Mutating a nanobody against a polymerase beta nucleotidyltransferase domain

The target was a polymerase beta nucleotidyltransferase domain-containing protein from unclassified Candidatus Margulisiibacteriota.

Target sequence: MTRQQYLEIIKNKIKKYNVLSVYIFGSYAKGTDQENSDIDLLMILDDDQQTEQVVNALSIELFPREYPIDILAYTRNQIKSKLKWNTFFQSIKKEGILIYGQDVIRVD

Starting nanobody, numbered sequentially along the chain: QVQLVESGGGLVQAGGSLRLSCAASGFTSPILIMAWYRQAPGKEREWVAAITSLVGSIKYADSVKGRFTISRDNAKNTVYLQMNSLKPEDTAVYYCYVESSNSYWGQGTQVTVSA

Predicted structure:
């Protein structure tokens, strides 16, 4: 299975969790990814969702891994502060690729 | 230092039961998944069962559904595999697997099911 095919599977499984948006970041988003590079995902959830519960449910649904996956998850309120002050999250705002939902990190 | 210690393997007749344990220690990052894999002679290692650390979501391979039960004791960072109705095709080395900031493997414990 190719990484692109695996990403389509991930996108389909994300739908049932009713998340606001999902971005891919890291080497894939920069175009420097290699065959066994991690799939790095940033999930933005509604403020009333439990981020840990969604991450755990998605993680077990994607087990076993076809490719290594890192999942970061934040509610909309949680990510606002990180986007203002944290250079790691600012790099995701610049380079992240929206793969599901609405673009909530590049809006006013 | 991360350590995974499996125990509970052995020789059992078909139809019998065994319970495997894997005690995890030395983790500085939160554990996300604890799982069991197995590898039979001449075959690739395959996953058997997995459980998440927070809510205890569980997944089984089709070949073991209804016969095997995974569980964990969060206070002890220990995962268990209760294996019932064992068949000769369950004969394998069983490996504990833990996913946190990295992936970690135990040394394995032999399970042998005689006809």
């Amino acid at each position: 299975m190719t990484r692109q095919q695996y990403l389509e599977i991930i996108k389909n499984k994300i739908k049932k969790y009713n998340v606001l948006s999902v971005y891919i970041f890291g080497s894939y988003a920069k175009g420097t990814d290699q065959e066994n590079s991690d799939i790095d995902l940033l999930m933005i959830l509604d403020d009333d969702q439990q981020t840990e519960q969604v991450v755990n449910a998605l993680s077990i649904e994607l087990f076993p891994r076809e490719y290594p996956i890192d999942i970061l998850a934040y509610t909309r309120n949680q990510i606002k502060s990180k986007l203002k002050w944290n250079t790691f999250f600012q790099s995701i705002k610049k380079e992240g690729i929206l793969i599901y939902g609405q673009d909530v990190i590049r809006v006013d | 230092q991360v350590q995974l210690v499996e125990s509970g393997g052995g020789l059992v007749q078909a139809g019998g039961s065994l319970r495997l344990s894997c005690a995890a220690s030395g983790f500085t990052s939160p554990i996300l998944i604890m799982a069991w894999y197995r590898q039979a002679p001449g075959k690739e290692r395959e996953w058997v069962a997995a459980i998440t650390s927070l809510v205890g979501s569980i997944k089984y391979a089709d070949s073991v559904k209804g016969r095997f039960t995974i569980s964990r004791d969060n206070a002890k960072n220990t995962v268990y595999l209760q294996m019932n109705s064992l068949k000769p095709e369950d004969t394998a080395v069983y490996y504990c697997y833990v996913e946190s900031s990295n992936s970690y493997w135990g040394q394995g414990t032999q399970v042998t099911v005689s006809a």

All structures and binding changes here were predicted by computer, not measured in the lab.

With Ala50 to Phe and Lys59 to Ile, both in CDR2, the binder's predicted hold loosened greatly against the starting template. Ala50 had touched the target's Phe63, while Lys59 had lain against target Ile60 and Phe63 and hydrogen-bonded to the backbone of Glu61 and Phe63. The variant could not be placed reliably. Phenylalanine may have crowded the site, and isoleucine has no side-chain hydrogen bond donor.

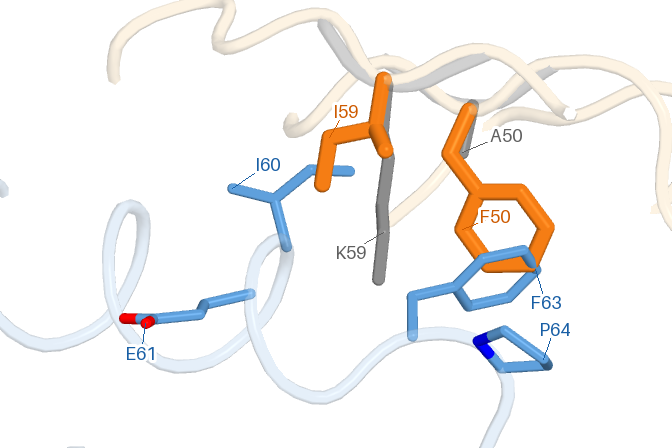
Binder Ala50 to Phe and Lys59 to Ile overlaid on the template's pose, with old side chains gray, new ones orange, and target Ile60, Glu61, Phe63 and Pro64 blue. Throughout, dashed lines are the polar contacts of just the one model drawn; the text goes by what most predictions agree on, which may be fewer bonds.

When Ala50 to Phe was paired with Tyr97 to Ala in CDR3, predicted recognition deteriorated sharply. Both original residues had touched the target's Phe63, and no dependable pose emerged. Adding a ring on one side of Phe63 apparently could not replace a ring removed from another.

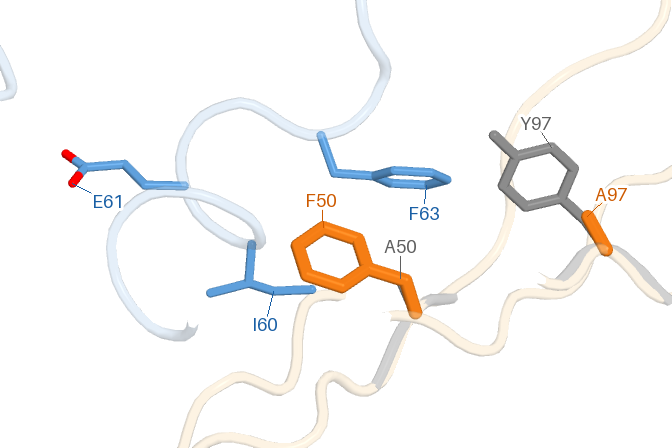
Ala50 to Phe and Tyr97 to Ala overlaid on the template's pose, near target Ile60, Glu61 and Phe63.

Lys59 to Arg with Tyr97 to Met hurt predicted binding, again leaving the pose uncertain. Arginine kept the charge but changed the shape of the group that had reached the target backbone, and methionine removed an aromatic partner of target Phe63. Either could have been responsible.

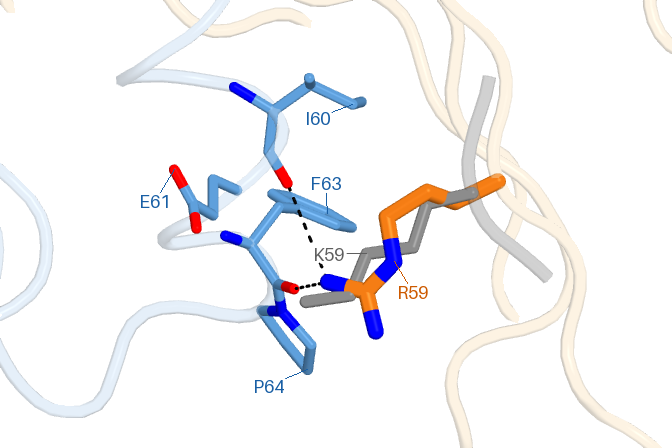
Lys59 to Arg beside target Ile60, Glu61, Phe63 and Pro64.

The variant with Ser53 to Tyr and Ser57 to Glu, in CDR2, was predicted to preserve affinity. Tyr53 only grazed the target's Asn56, as serine had. Glu57 brushed target Ala57 and Ile60, where serine had rested against Ile60, and binder Leu54 lost contact with target Glu52. Both positions seemed to have room for larger residues.

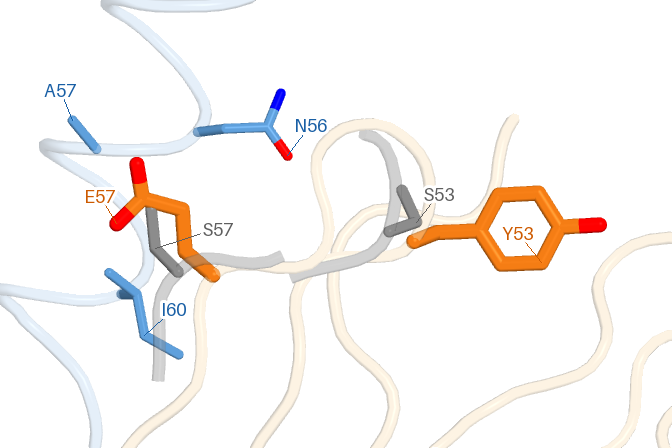
Ser53 to Tyr and Ser57 to Glu near target Asn56, Ala57 and Ile60.

Predicted binding strength for Ala35 to Tyr, in CDR1, fell far below the template's. Alanine had touched the target's Phe63, and the variant found no convincing pose. This single mutation suggested that a small side chain here left the space Phe63 needed.

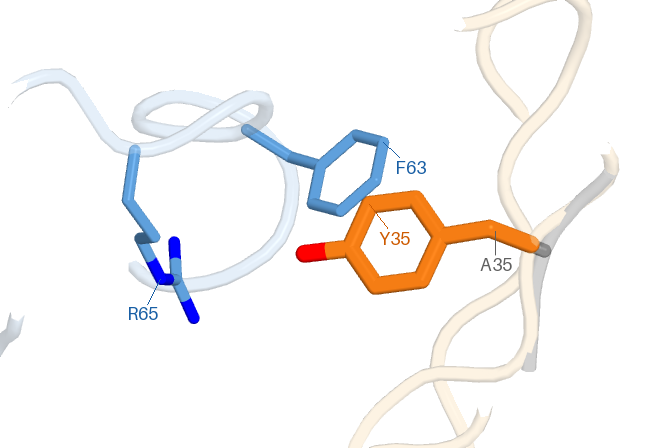
Ala35 to Tyr overlaid on the template's pose, near target Phe63 and Arg65.

With Thr52 to Asp in CDR2 and Glu99 to Asp in CDR3, the modelled hold weakened severely and the pose became unreliable. Thr52 had hydrogen-bonded to the target's Asn56 and touched Ile60, while Glu99 had formed a salt bridge with target Arg65. Asp52 may have brought charge too near a hydrophobic surface, or the shorter Asp99 may have fallen short of the arginine.

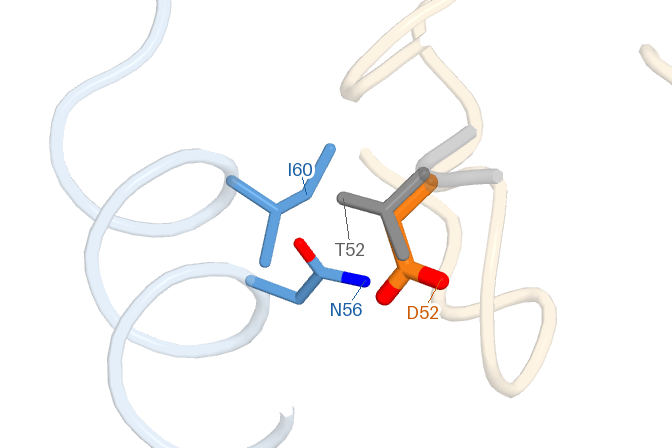
Thr52 to Asp beside target Asn56 and Ile60.

When Ile33 to Asp and Ala35 to Leu were made in CDR1, predicted recognition deteriorated greatly, with no trustworthy pose. Ile33 had met the target's Ser59 and, like Ala35, Phe63. Burying a carboxylate beside that ring would be costly, and leucine may have crowded it.

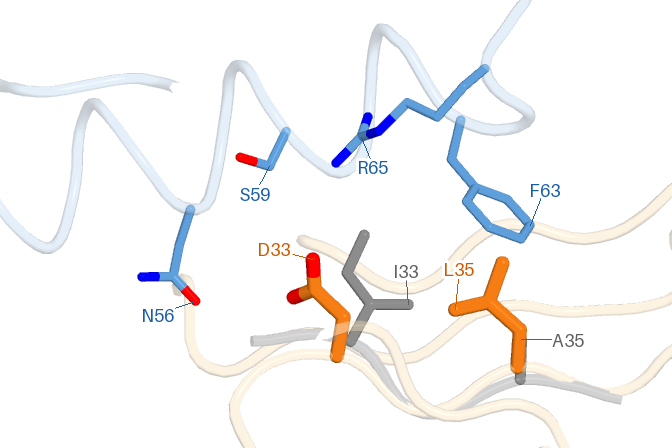
Ile33 to Asp and Ala35 to Leu overlaid on the template's pose, near target Asn56, Ser59, Phe63 and Arg65.

Ser57 to Leu helped predicted binding, and this variant became the template. Serine had reached only the target's Ile60, whereas leucine spread across Asn56, Ala57 and Ile60 on the target helix. The backbone of binder Val55 also gained a hydrogen bond to Asn56. Leucine probably covered this partly hydrophobic patch better than serine or glutamate could.

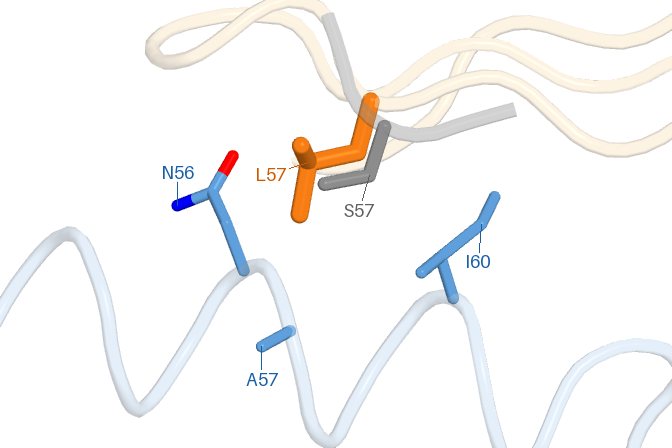
Ser57 to Leu against target Asn56, Ala57 and Ile60.

The Lys59 to His variant was predicted to lower affinity greatly. Histidine still touched the target's Ile60, but hydrogen-bonded to that residue's backbone instead of Phe63's, and binder Leu32 lost contact with target Ser59. Lysine's reach and charge probably suited the backbone carbonyls where the target helix gave way to a loop.

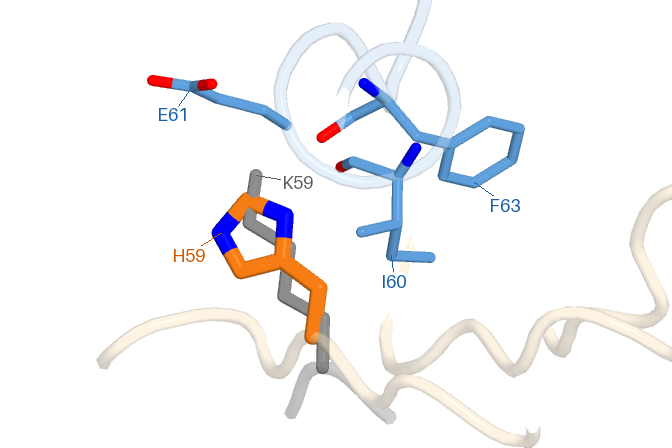
Lys59 to His beside target Ile60, Glu61 and Phe63.

Computed binding strength for Ala35 to Met with Lys59 to Met was far below the template's, and the pose was unresolved. Methionine added bulk where Ala35 had met the target's Phe63. At position 59 it offered length, but lacked the amino group that had bonded to the target backbone.

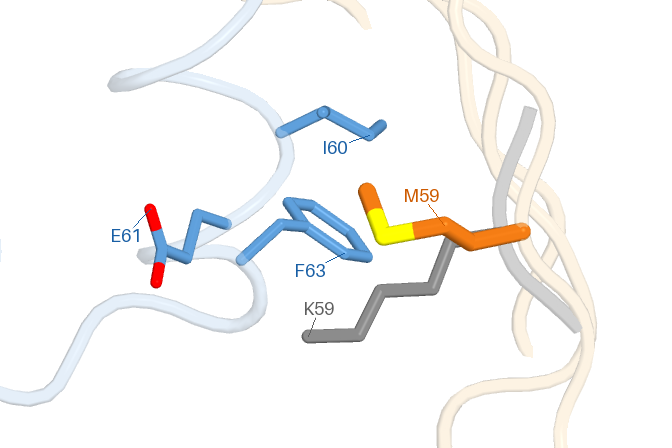
Lys59 to Met overlaid on the template's pose, near target Ile60, Glu61 and Phe63.

With Ser53 to Asn, the predicted hold was essentially unchanged, and the template was kept. Asparagine, like serine, made only glancing contact with the target's Asn56, so exchanging these small polar groups seemed to matter little.

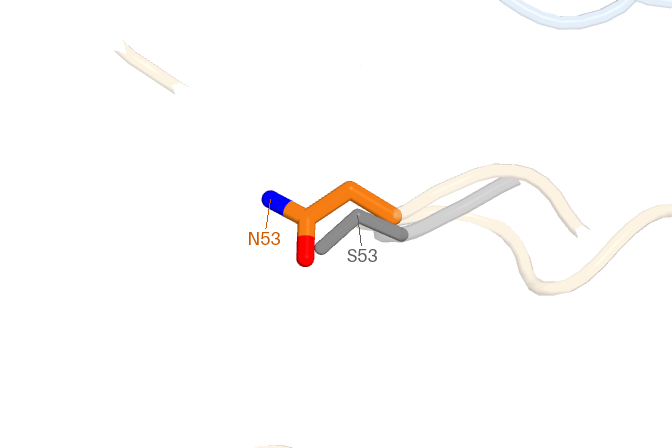
Ser53 to Asn, with no target residue near enough to draw.

When Leu32 to Arg in CDR1 was combined with Val55 to Thr in CDR2, predicted recognition stayed about the same. Arg32 gave up leucine's contact with the target's Ser59. Thr55 still touched target Asn56 but no longer Gln53, and the hydrogen bonds to Asn56 from binder Thr52 and the backbone at 55 disappeared. The contacts did not explain why these losses cost so little.

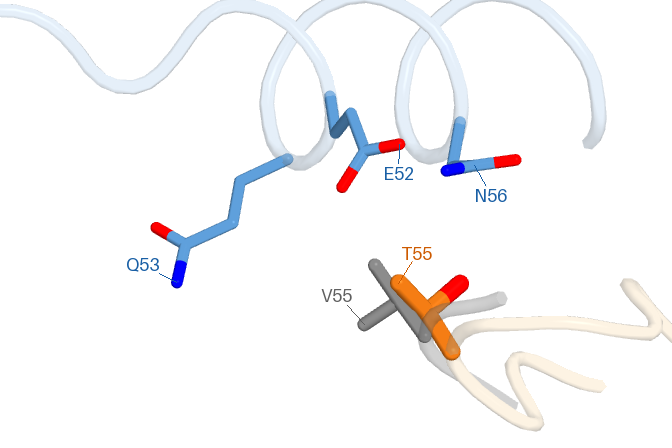
Val55 to Thr near target Glu52, Gln53 and Asn56.

Leu57 to Ile with Lys59 to Arg hurt predicted binding. Isoleucine kept leucine's partners, the target's Asn56, Ala57 and Ile60, and arginine bonded to the backbone of Ile60 as well as Phe63. However, binder Leu32 and Ile33 both lost target Ser59, suggesting that the altered shapes had shifted the fit of CDR1.

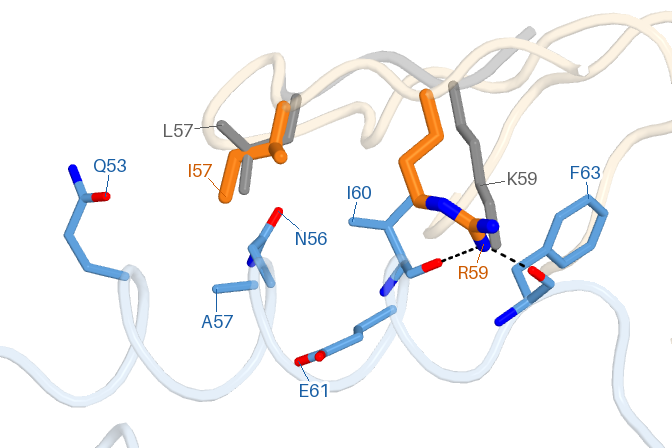
Leu57 to Ile and Lys59 to Arg near target Gln53, Asn56, Ala57, Ile60, Glu61 and Phe63.

The variant with Ser53 to Arg and Leu54 to Pro was predicted to enhance affinity and became the template. Position 53 went from grazing the target's Asn56 to hydrogen-bonding with it through the binder backbone, while proline kept leucine's contact with target Glu52. Proline restricts backbone motion and may have steadied CDR2, although neither mutation was tested alone.

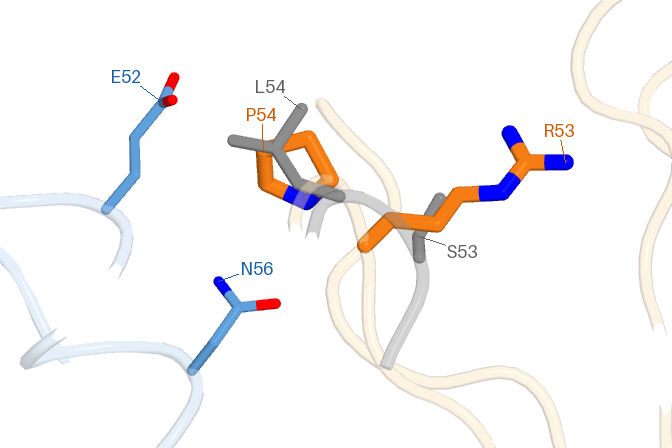
Ser53 to Arg and Leu54 to Pro near target Glu52 and Asn56.

Predicted binding strength for Ile33 to Tyr with Lys59 to Leu was much lower than the template's, with no reliable placement. Tyrosine may have been too large for isoleucine's space by the target's Ser59 and Phe63, and leucine could not reproduce lysine's bonds to the backbone of target Ile60 and Phe63.

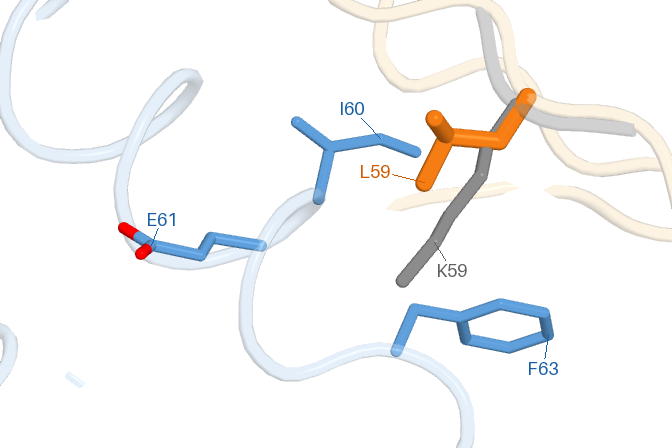
Lys59 to Leu overlaid on the template's pose, near target Ile60, Glu61 and Phe63.

With Val55 to Leu and Lys59 to Tyr, the modelled hold loosened drastically and the pose was again in doubt. Val55 had nestled against the target's Glu52, Gln53 and Asn56, where leucine might have fitted less well. Losing lysine's bonds to the target backbone was the likelier cause, given the earlier histidine result.

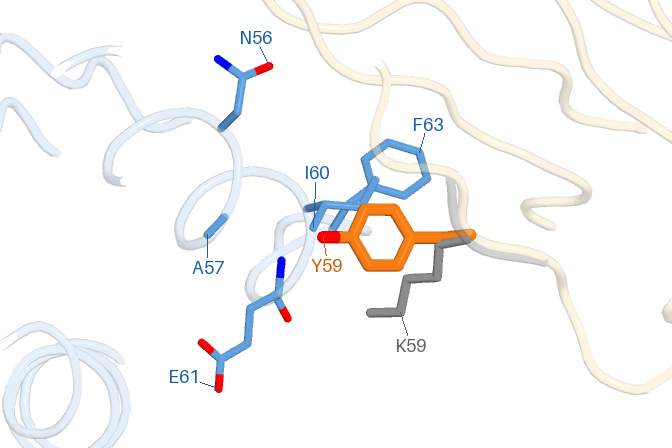
Lys59 to Tyr overlaid on the template's pose, near target Asn56, Ala57, Ile60, Glu61 and Phe63.

When Arg53 to Leu was joined by Ser101 to Asn in CDR3, predicted recognition improved, and both mutations entered the template. Leu53 kept the backbone hydrogen bond to the target's Asn56, showing that it did not require arginine. Neither residue at 101 touched the target consistently, so the contacts left the gain unexplained.

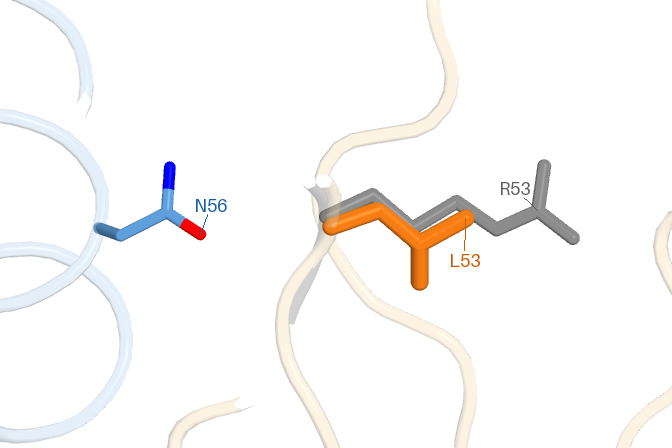
Arg53 to Leu near target Asn56.

Pro54 to Leu with Leu57 to Val hurt predicted binding severely. Leu54 still met the target's Glu52, but the shorter Val57 reached only Ile60, losing Asn56 and Ala57. The backbones of binder Leu53 and Val55 lost their bonds to Asn56, and Leu32 lost target Ser59. Reduced coverage of the helix and a more flexible CDR2 may both have contributed.

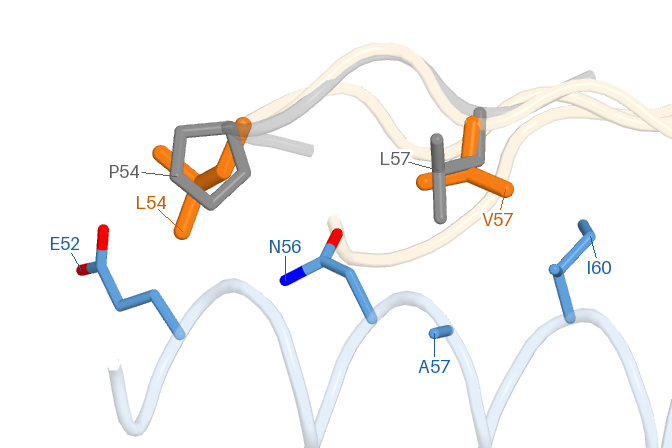
Pro54 to Leu and Leu57 to Val near target Glu52, Asn56, Ala57 and Ile60.

The best design therefore carried Ser53 to Leu, Leu54 to Pro, Ser57 to Leu and Ser101 to Asn. It was predicted to bind far better than the starting nanobody, with a confidently modelled interface.

Final sequence: QVQLVESGGGLVQAGGSLRLSCAASGFTSPILIMAWYRQAPGKEREWVAAITLPVGLIKYADSVKGRFTISRDNAKNTVYLQMNSLKPEDTAVYYCYVESNNSYWGQGTQVTVSA

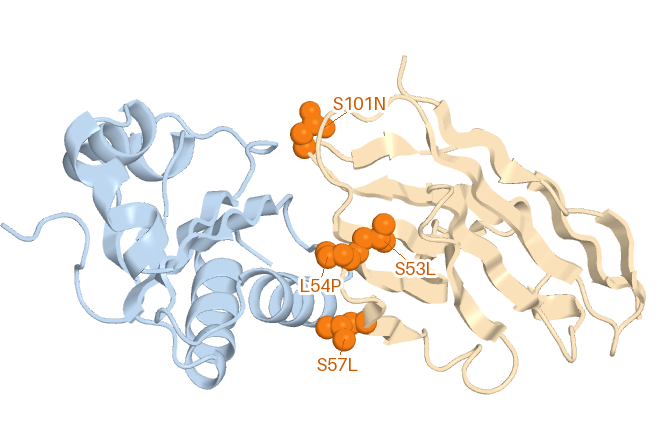
The final complex, with the target pale blue, the binder pale orange, and side chains differing from the start as orange spheres.

Overall, the predictions favored enclosing the target's Phe63 with binder Ile33, Ala35, Ala50, Tyr97 and the framework residues Tyr37 and Trp47. They favored lysine at binder position 59 to bond with the target backbone, and leucine at 57 to cover target Asn56, Ala57 and Ile60. The best design also retained Thr52 and the Glu99 salt bridge to target Arg65, and paired Pro54 with CDR2 backbone bonds to target Asn56, while position 53 accepted varied side chains. The changes to avoid were bulk at 35 and any tested replacement of Lys59. Bulk at 50, a charge or ring at 33, loss of the ring at 97, aspartate at 52 or 99, and isoleucine or valine at 57 were also disfavored, though only ever tested alongside another mutation.